# Substitutions in a nanobody against a metallo-beta-lactamase-like C-terminal domain

The nanobody covered a largely helical surface, together with an adjoining loop, on a bacterial metallo-beta-lactamase-like C-terminal domain-containing protein. This surface mixed phenylalanine and leucine side chains with histidines and charged groups. Binding was never measured, and all structures and outcomes described here are computed predictions.

Target sequence: MLPSHGLPFMGLHTRIDDLKAHHAERLDKTLQACAQPATAVQVLKVLFTRPLDAHQLGFATGETLAHLHHLMKLGRVVRTLEEDGVWRYRRA

Starting nanobody: EVQLVESGGGLVQPGRSLTLSCAASGFALRTYLTGWYRQAPGKQRELVAAIVREMIFYADSVKGRFTISRDNAKNSIYLQMNSLRPEDTALYYCAAFSSRELEMYWGQGTQVTVSS

Predicted starting complex, target first:
């Protein structure tokens, strides 16, 4: 006998909720990667753990920078240009 | 199914303008990293412009001449190309990247030819 109290099936809402949770998780991972001063490449490697081809890497780099700049806008991350000419990002 | 369809390519004279369009179906374009690539004969496919979250990126060779935009209601992105030069001649691809699935989606491409 099928249950008389079926829960609503919200397939589309579940996908939207999963995408929102994924975005929040990636922002949190970005912040954690900056616990010590980190270059954008070091943060990217925390966010993307599988090998990426050249075109995917372009978008992944852009997303990494977008997360870092978002956290800087919120005051959660600061960056410094170090003597080697490379920006490093760190939790504020 | 994820699909991207480009349009608006053609043959134009140097100094003229074109607008490329890319319509997406099967997903909400605003939830992806999106942009335009191009490939000239004998060259590698290169990024032209991208919308990544709240940031916009341009290749140096097109900065100041090209403008990328997105219309979420039409689920589309556009590339406004001004002051076209012969070196802009290429097959232009719309692209989307899912950082969750690590998947790259490409359109079929639209040809832009800039010649006298």
């Amino acid at each position: 006998m099928l249950p008389s109290h079926g829960l609503p099936f919200m397939g589309l809402h579940t996908r939207i909720d999963d995408l929102k949770a994924h975005h929040a998780e990636r922002l949190d991972k970005t912040l954690q990667a900056c616990a010590q001063p980190a270059t954008a490449v070091q943060v990217l490697k925390v966010l993307f753990t599988r090998p990426l081809d050249a075109h995917q890497l372009g978008f992944a780099t852009g997303e990494t920078l977008a997360h870092l700049h978002h956290l800087m806008k919120l005051g959660r991350v600061v960056r410094t240009l170090e003597e080697d000419g490379v920006w490093r990002y760190r939790r504020a | 199914e994820v699909q991207l369809v480009e349009s608006g390519g053609g043959l134009v004279q140097p100094g003229r303008s074109l607008t490329l369009s890319c319509a997406a179906s099967g997903f909400a374009l605003r939830t992806y990293l999106t942009g335009w690539y191009r490939q000239a004969p004998g060259k590698q496919r290169e990024l032209v412009a991208a919308i990544v979250r709240e940031m916009i990126f341009y290749a140096d060779s097109v900065k100041g001449r090209f403008t990328i935009s997105r219309d979420n209601a039409k689920n589309s992105i556009y590339l406004q190309m001004n002051s076209l030069r012969p070196e802009d001649t290429a097959l232009y691809y719309c692209a989307a990247f899912s950082s969750r699935e690590l998947e790259m989606y490409w359109g079929q491409g639209t040809q832009v030819t800039v010649s006298s």

Residues are numbered sequentially along each chain, not by an antibody scheme. Initially, framework residues Y37, R45 and W106 met target H55, CDR2 lay along the target helix from G62 to H69, and CDR3 reached target F48, Q56 and F59. Each round modified the best design so far, termed the parent.

## Round 1

The substitutions L33F, V52Q and R100H were made together. In the parent, L33 rested against target F59 and E63, V52 against target G62 and E63, and R100 against target H22.

The variant ranked far worse and was dropped. It could not be placed reliably on the target. Larger side chains at binder positions 33 and 52 may have crowded the helix, but no substitution was tested alone.

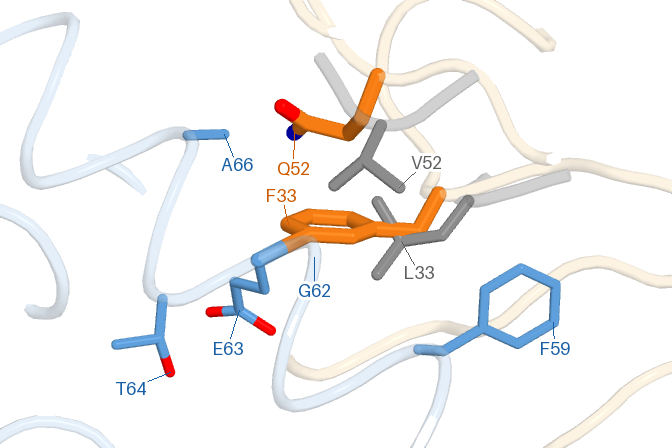
L33F and V52Q near target F59, G62 and E63, with old side chains gray, new ones orange and target residues blue. Here and below, any dashes link polar atoms that lie close in one sampled model; the text counts only contacts that most of the models share.

## Round 2

T31V, Y32H and L33Q altered consecutive CDR1 residues. T31 had only grazed target L19, and Y32 target R15, whereas L33 packed against target F59 and E63.

This combination was inferior by the score, so the starting design remained the parent. Its binding mode was uncertain, leaving no contacts from which to explain the decline.

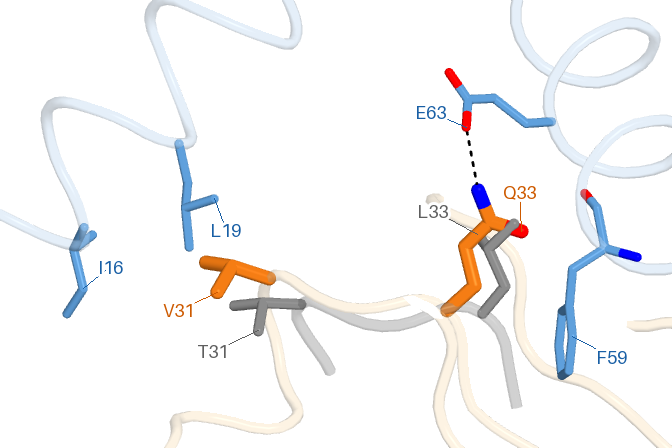
L33Q and T31V with target I16, L19, F59 and E63.

## Round 3

R53I in CDR2 accompanied L102Y and E103D in CDR3. R53 had touched target A66. L102 lay against target F48, R50 and L52, and its backbone hydrogen-bonded to target Q56, a residue that binder E103 scarcely reached.

The set was predicted to be beneficial and became the parent. I53 kept the contact with target A66 and added H23. Y102 retained the loop packing and hydrogen-bonded to the backbone of target T49, while D103 made no consistent contact. Elsewhere, binder E54 met target H70, S99 gained a hydrogen bond to target H22, and L33 lost its packing on target E63. Broader helix coverage and the added hydrogen bonds plausibly helped, although the credit could not be divided.

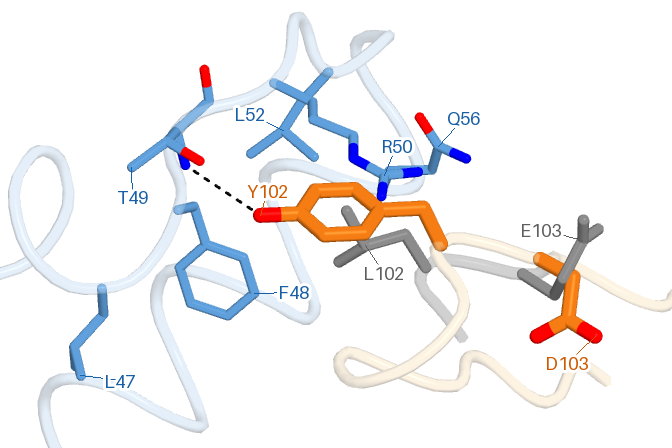
L102Y and E103D beside target F48, T49, R50, L52 and Q56.

## Round 4

The single substitution T34R replaced a CDR1 threonine in marginal contact with target F59.

It was predicted to be strongly deleterious and was not kept. No dependable pose emerged. A long, charged side chain was probably difficult to accommodate beside a phenyl ring already surrounded by binder residues.

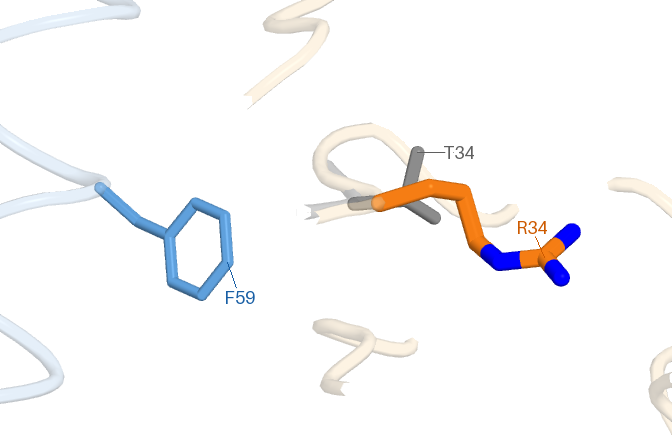
T34R near target F59, with the variant laid onto the parent's pose.

## Round 5

R100I and E101T removed two adjacent charges from CDR3. R100 had packed against target H22. E101, which formed a salt bridge with target R15 in the starting design, only brushed target R50 in this parent.

The pair ranked better and was carried forward. I100 preserved the contact with target H22, and the backbone of T101 hydrogen-bonded to target R50. Packing against the histidine apparently needed no charge, and the backbone bond may have steadied CDR3, but the two effects were not separated.

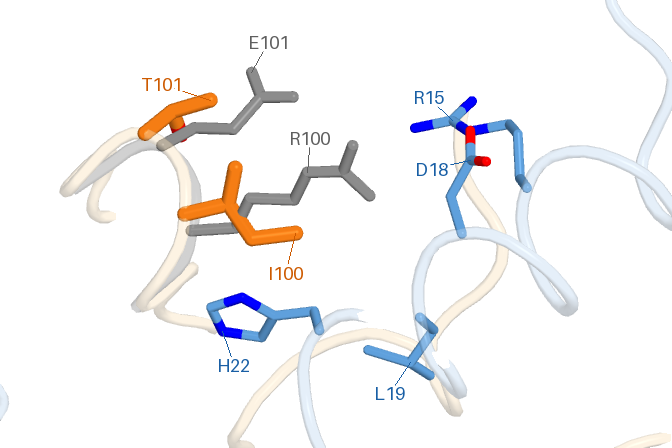
R100I and E101T with target R15, D18, L19 and H22.

## Round 6

M55V shortened a CDR2 side chain that lay across target A66 and H69.

The variant ranked worse, and methionine was retained. V55 touched target A66 but no longer H69. Binder I53 also lost target E63, and binder E54 lost both its packing and its hydrogen bond with target H70. Valine was probably too short to support this end of the interface.

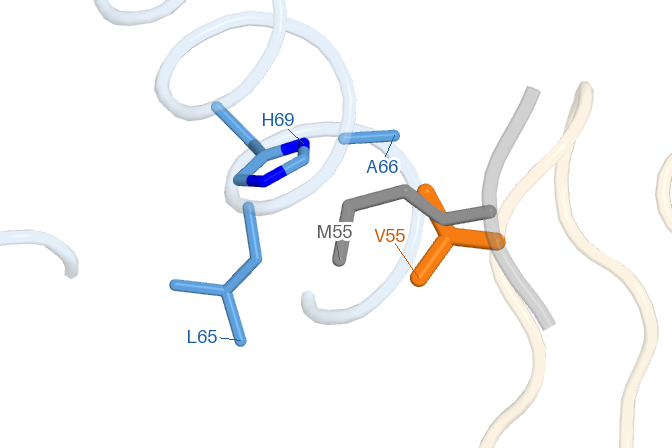
M55V beside target L65, A66 and H69.

## Round 7

This round combined A28Q, Y32D and Y102W. Binder A28 and Y32 had made glancing contact with target L12 and R15, respectively. Y102 packed against target F48, R50 and L52, with hydrogen bonds to target T49 and Q56.

By the score the result was far inferior, and the parent stood. No reliable complex was obtained. Tryptophan is bulkier than tyrosine and lacks its hydroxyl, but the CDR1 changes could equally have been responsible.

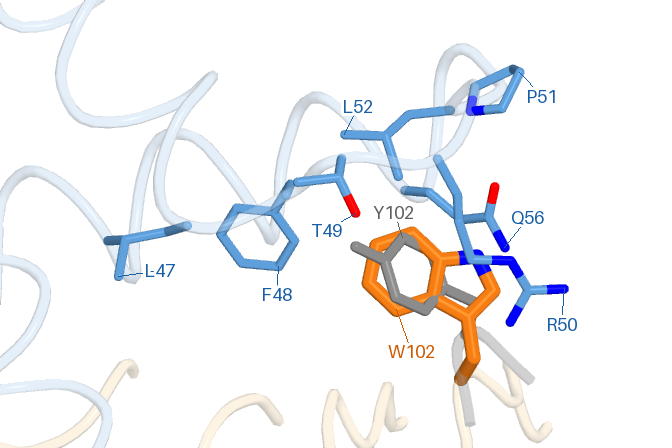
Y102W with target residues L47 to L52 and Q56.

## Round 8

M55Y was paired with S99L. M55 had contacted target A66 and H69, while S99 hydrogen-bonded to target H22 and E63 and touched target F48.

The pair ranked far worse and was discarded. Its position on the target was unresolved. A leucine side chain cannot reproduce serine's hydrogen bonds, which was a plausible cause, though the rigid tyrosine ring may also have fitted poorly.

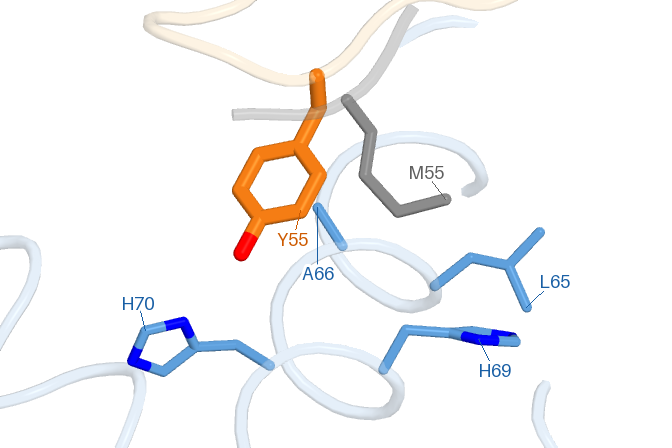
M55Y near target L65, A66, H69 and H70, with the variant superposed on the parent's pose.

## Round 9

Y102D alone replaced the binder tyrosine that covered target F48, R50 and L52 and hydrogen-bonded to target T49 and Q56.

The substitution was predicted to be strongly deleterious, so tyrosine stayed. D102 formed a salt bridge with target R50 in place of those contacts, and the pose shifted. Binder V52 lost target G62 and E63, and binder I53 lost target E63, although binder L33 regained it. An ion pair apparently could not replace the broad packing of a large side chain against this loop.

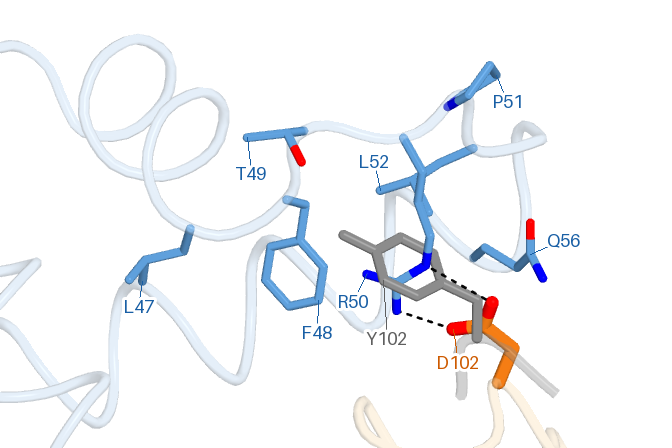
Y102D beside target F48, T49, R50, L52 and Q56.

## Round 10

L33V placed a smaller, beta-branched residue where the binder's leucine had packed against target F59.

The variant was far inferior by the score and was set aside. V33 touched target F59 and E63, and binder M55 gained target H67 and H70. However, V52 lost target G62, and I53 lost target E63 and A66. The cost may have come from a less favorable seating of CDR2, since the valine's own contacts did not explain it.

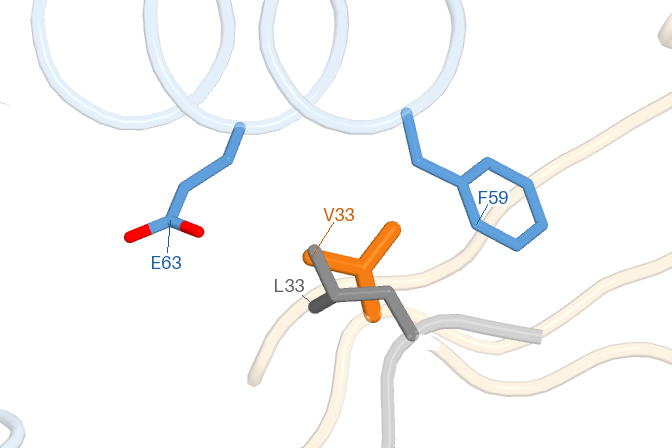
L33V with target F59 and E63.

## Round 11

A95V and Y102M were introduced in CDR3. A95 had touched target F59, and Y102 held its loop packing and its hydrogen bonds to target T49 and Q56.

Together they were predicted to be neutral, and the parent was unchanged. V95 still met target F59. M102 kept the packing on target F48, R50 and L52 and the backbone bond to Q56, but not the bond to T49. Binder S99 gained hydrogen bonds to target R26, while F97 lost target F48. Covering the loop seemed to matter more than the tyrosine hydroxyl, although gains may have offset losses.

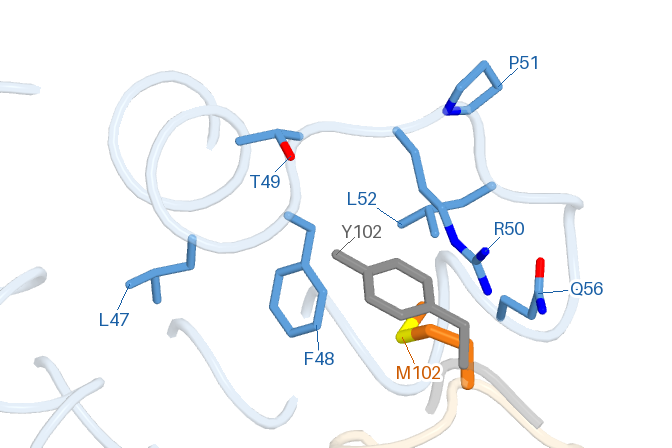
Y102M near target F48, T49, R50, L52 and Q56.

## Round 12

M55E exchanged the binder methionine on target A66 and H69 for an acidic residue of similar length.

The variant ranked about level with the parent and was not adopted. E55 kept both contacts and added a hydrogen bond to target H69. Taken with the valine result, this suggested that reach mattered more here than hydrophobicity.

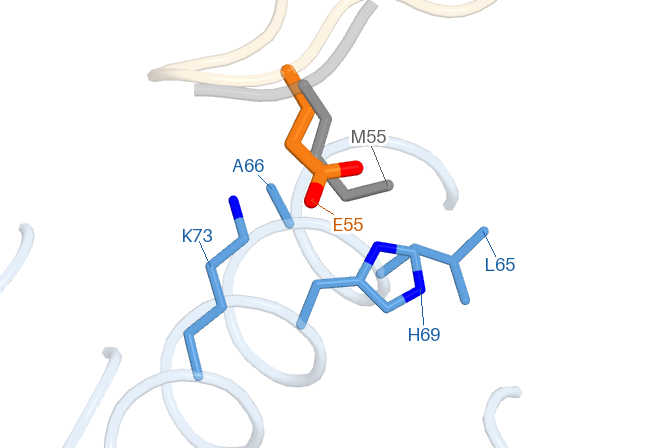
M55E with target L65, A66, H69 and K73.

## Round 13

F27Y, T34V and Y102H were tested jointly. Binder F27 and T34 had only skimmed target R15 and F59, respectively, while Y102 engaged the target loop and Q56.

The score was essentially unchanged, and the parent was kept. Y27 packed against target R15, and V34 remained peripheral. H102 retained target F48, L52 and the bond to Q56, but lost R50 and T49. Binder R30 gained target I16, I53 lost target E63, and S99 lost target F48 and now bonded to target H22 through its backbone. New CDR1 contacts may have balanced the reduced loop coverage.

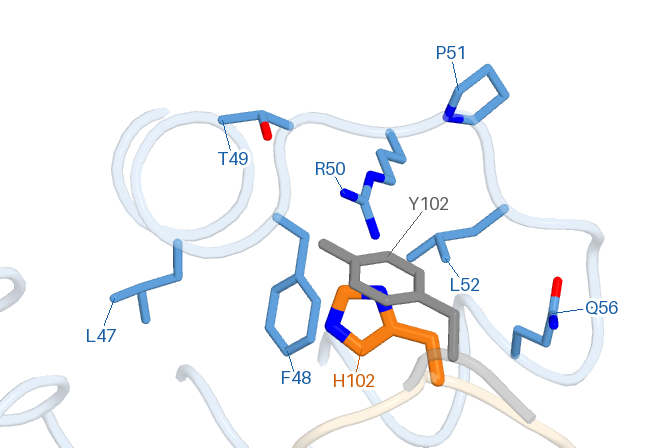
Y102H beside target F48, T49, R50, L52 and Q56.

## Round 14

L33D introduced a carboxylate in place of the binder leucine resting on target F59.

The variant was superior by the score and became the parent. D33 packed against target F59 and E63, which put two negative charges close together. The backbone of binder T31 gained a hydrogen bond to target R15, I100 reached target L19, and E54 lost its packing on target H70. Like charges normally repel, so the local contacts did not explain the gain; an adjustment of the neighboring loops was one possibility.

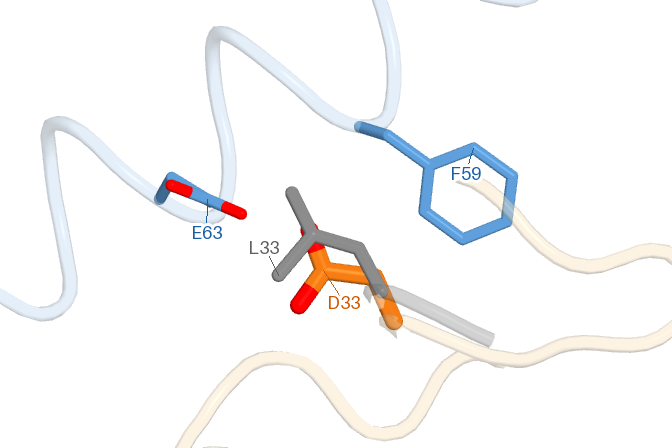
L33D with target F59 and E63.

## Round 15

D33N, T34W and S99E were combined. D33 had contacted target F59 and E63, T34 barely reached target F59, and S99 touched target F48 while hydrogen-bonding to target H22 and E63.

This variant ranked far worse and was rejected. N33 kept only target F59, and W34 remained marginal. E99 lay among target L19, H22, H23 and E63, hydrogen-bonding to H23 but bringing its charge near E63. The binder also lost its hydrogen bonds to target R15 and T49, and F97 left target F48. Displacing the serine's bonds with a larger acid may have contributed, but no substitution was isolated.

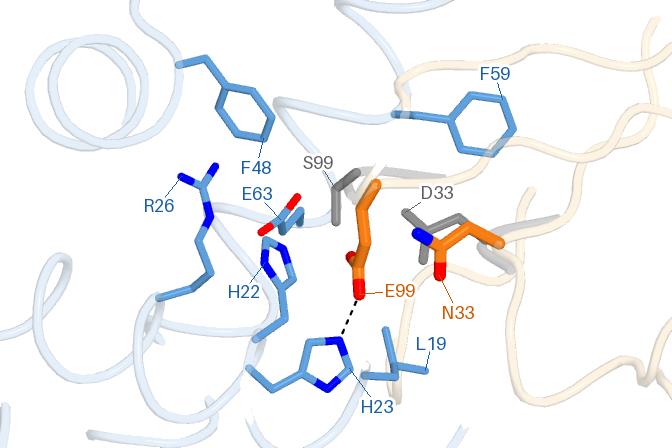
S99E and D33N with target L19, H22, H23, F59 and E63.

## Round 16

F97L and S98I changed neighboring CDR3 residues. F97 had spanned target F48, Q56 and F59, whereas S98 made only slight contact with target R15.

The pair was predicted to be strongly deleterious and was not retained. L97 kept target Q56 and F59 but missed F48, and I98 added no contact. Binder S99 lost target F48 and its bond to target H22, and Y102 lost its bond to target T49. The aromatic ring may have braced CDR3, although the branched isoleucine could also have distorted it.

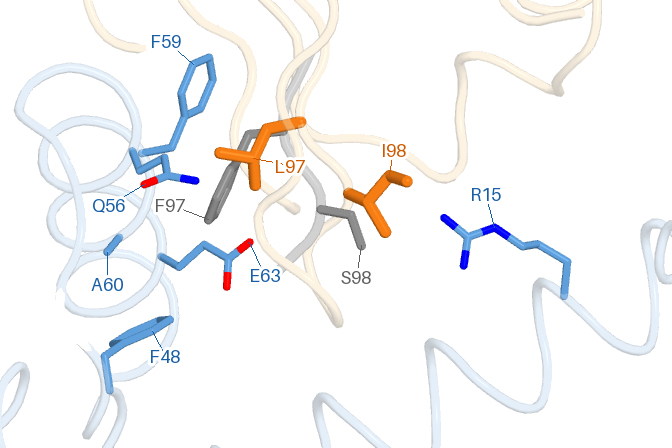
F97L and S98I near target R15, F48, Q56 and F59.

## The best design and the preferences of the target

The best design came from round 14 and ranked far better than the start, with a confidently predicted interface. It carried L33D, R53I, R100I, E101T, L102Y and E103D.

Final nanobody: EVQLVESGGGLVQPGRSLTLSCAASGFALRTYDTGWYRQAPGKQRELVAAIVIEMIFYADSVKGRFTISRDNAKNSIYLQMNSLRPEDTALYYCAAFSSITYDMYWGQGTQVTVSS

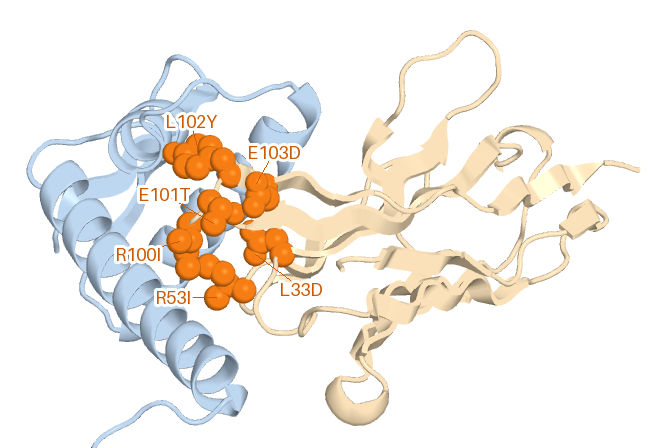
The whole final complex, with the target pale blue, the binder pale orange and side chains that differ from the start as orange spheres.

The predictions favored an aromatic and nonpolar core, in which binder Y37, A95, F97, M104 and W106 covered the target patch of H55, Q56 and F59. They also favored a large, uncharged residue at binder position 102 against the target loop, with tyrosine retained and methionine or histidine tolerated in combinations. A small hydrogen-bonding residue at binder position 99 suited target H22 and E63, next to the uncharged binder pair I100 and T101. In CDR2, aliphatic V52 and I53 lined the target helix, and position 55 needed a long, flexible side chain to reach target H69. Aspartate was preferred at binder position 33, for reasons that remained unclear.

The predictions argued against valine at binder position 33 or 55, arginine at 34 and aspartate at 102, despite its salt bridge. Enlarging binder S99 or shrinking F97 was also disfavored, though only in combined substitutions.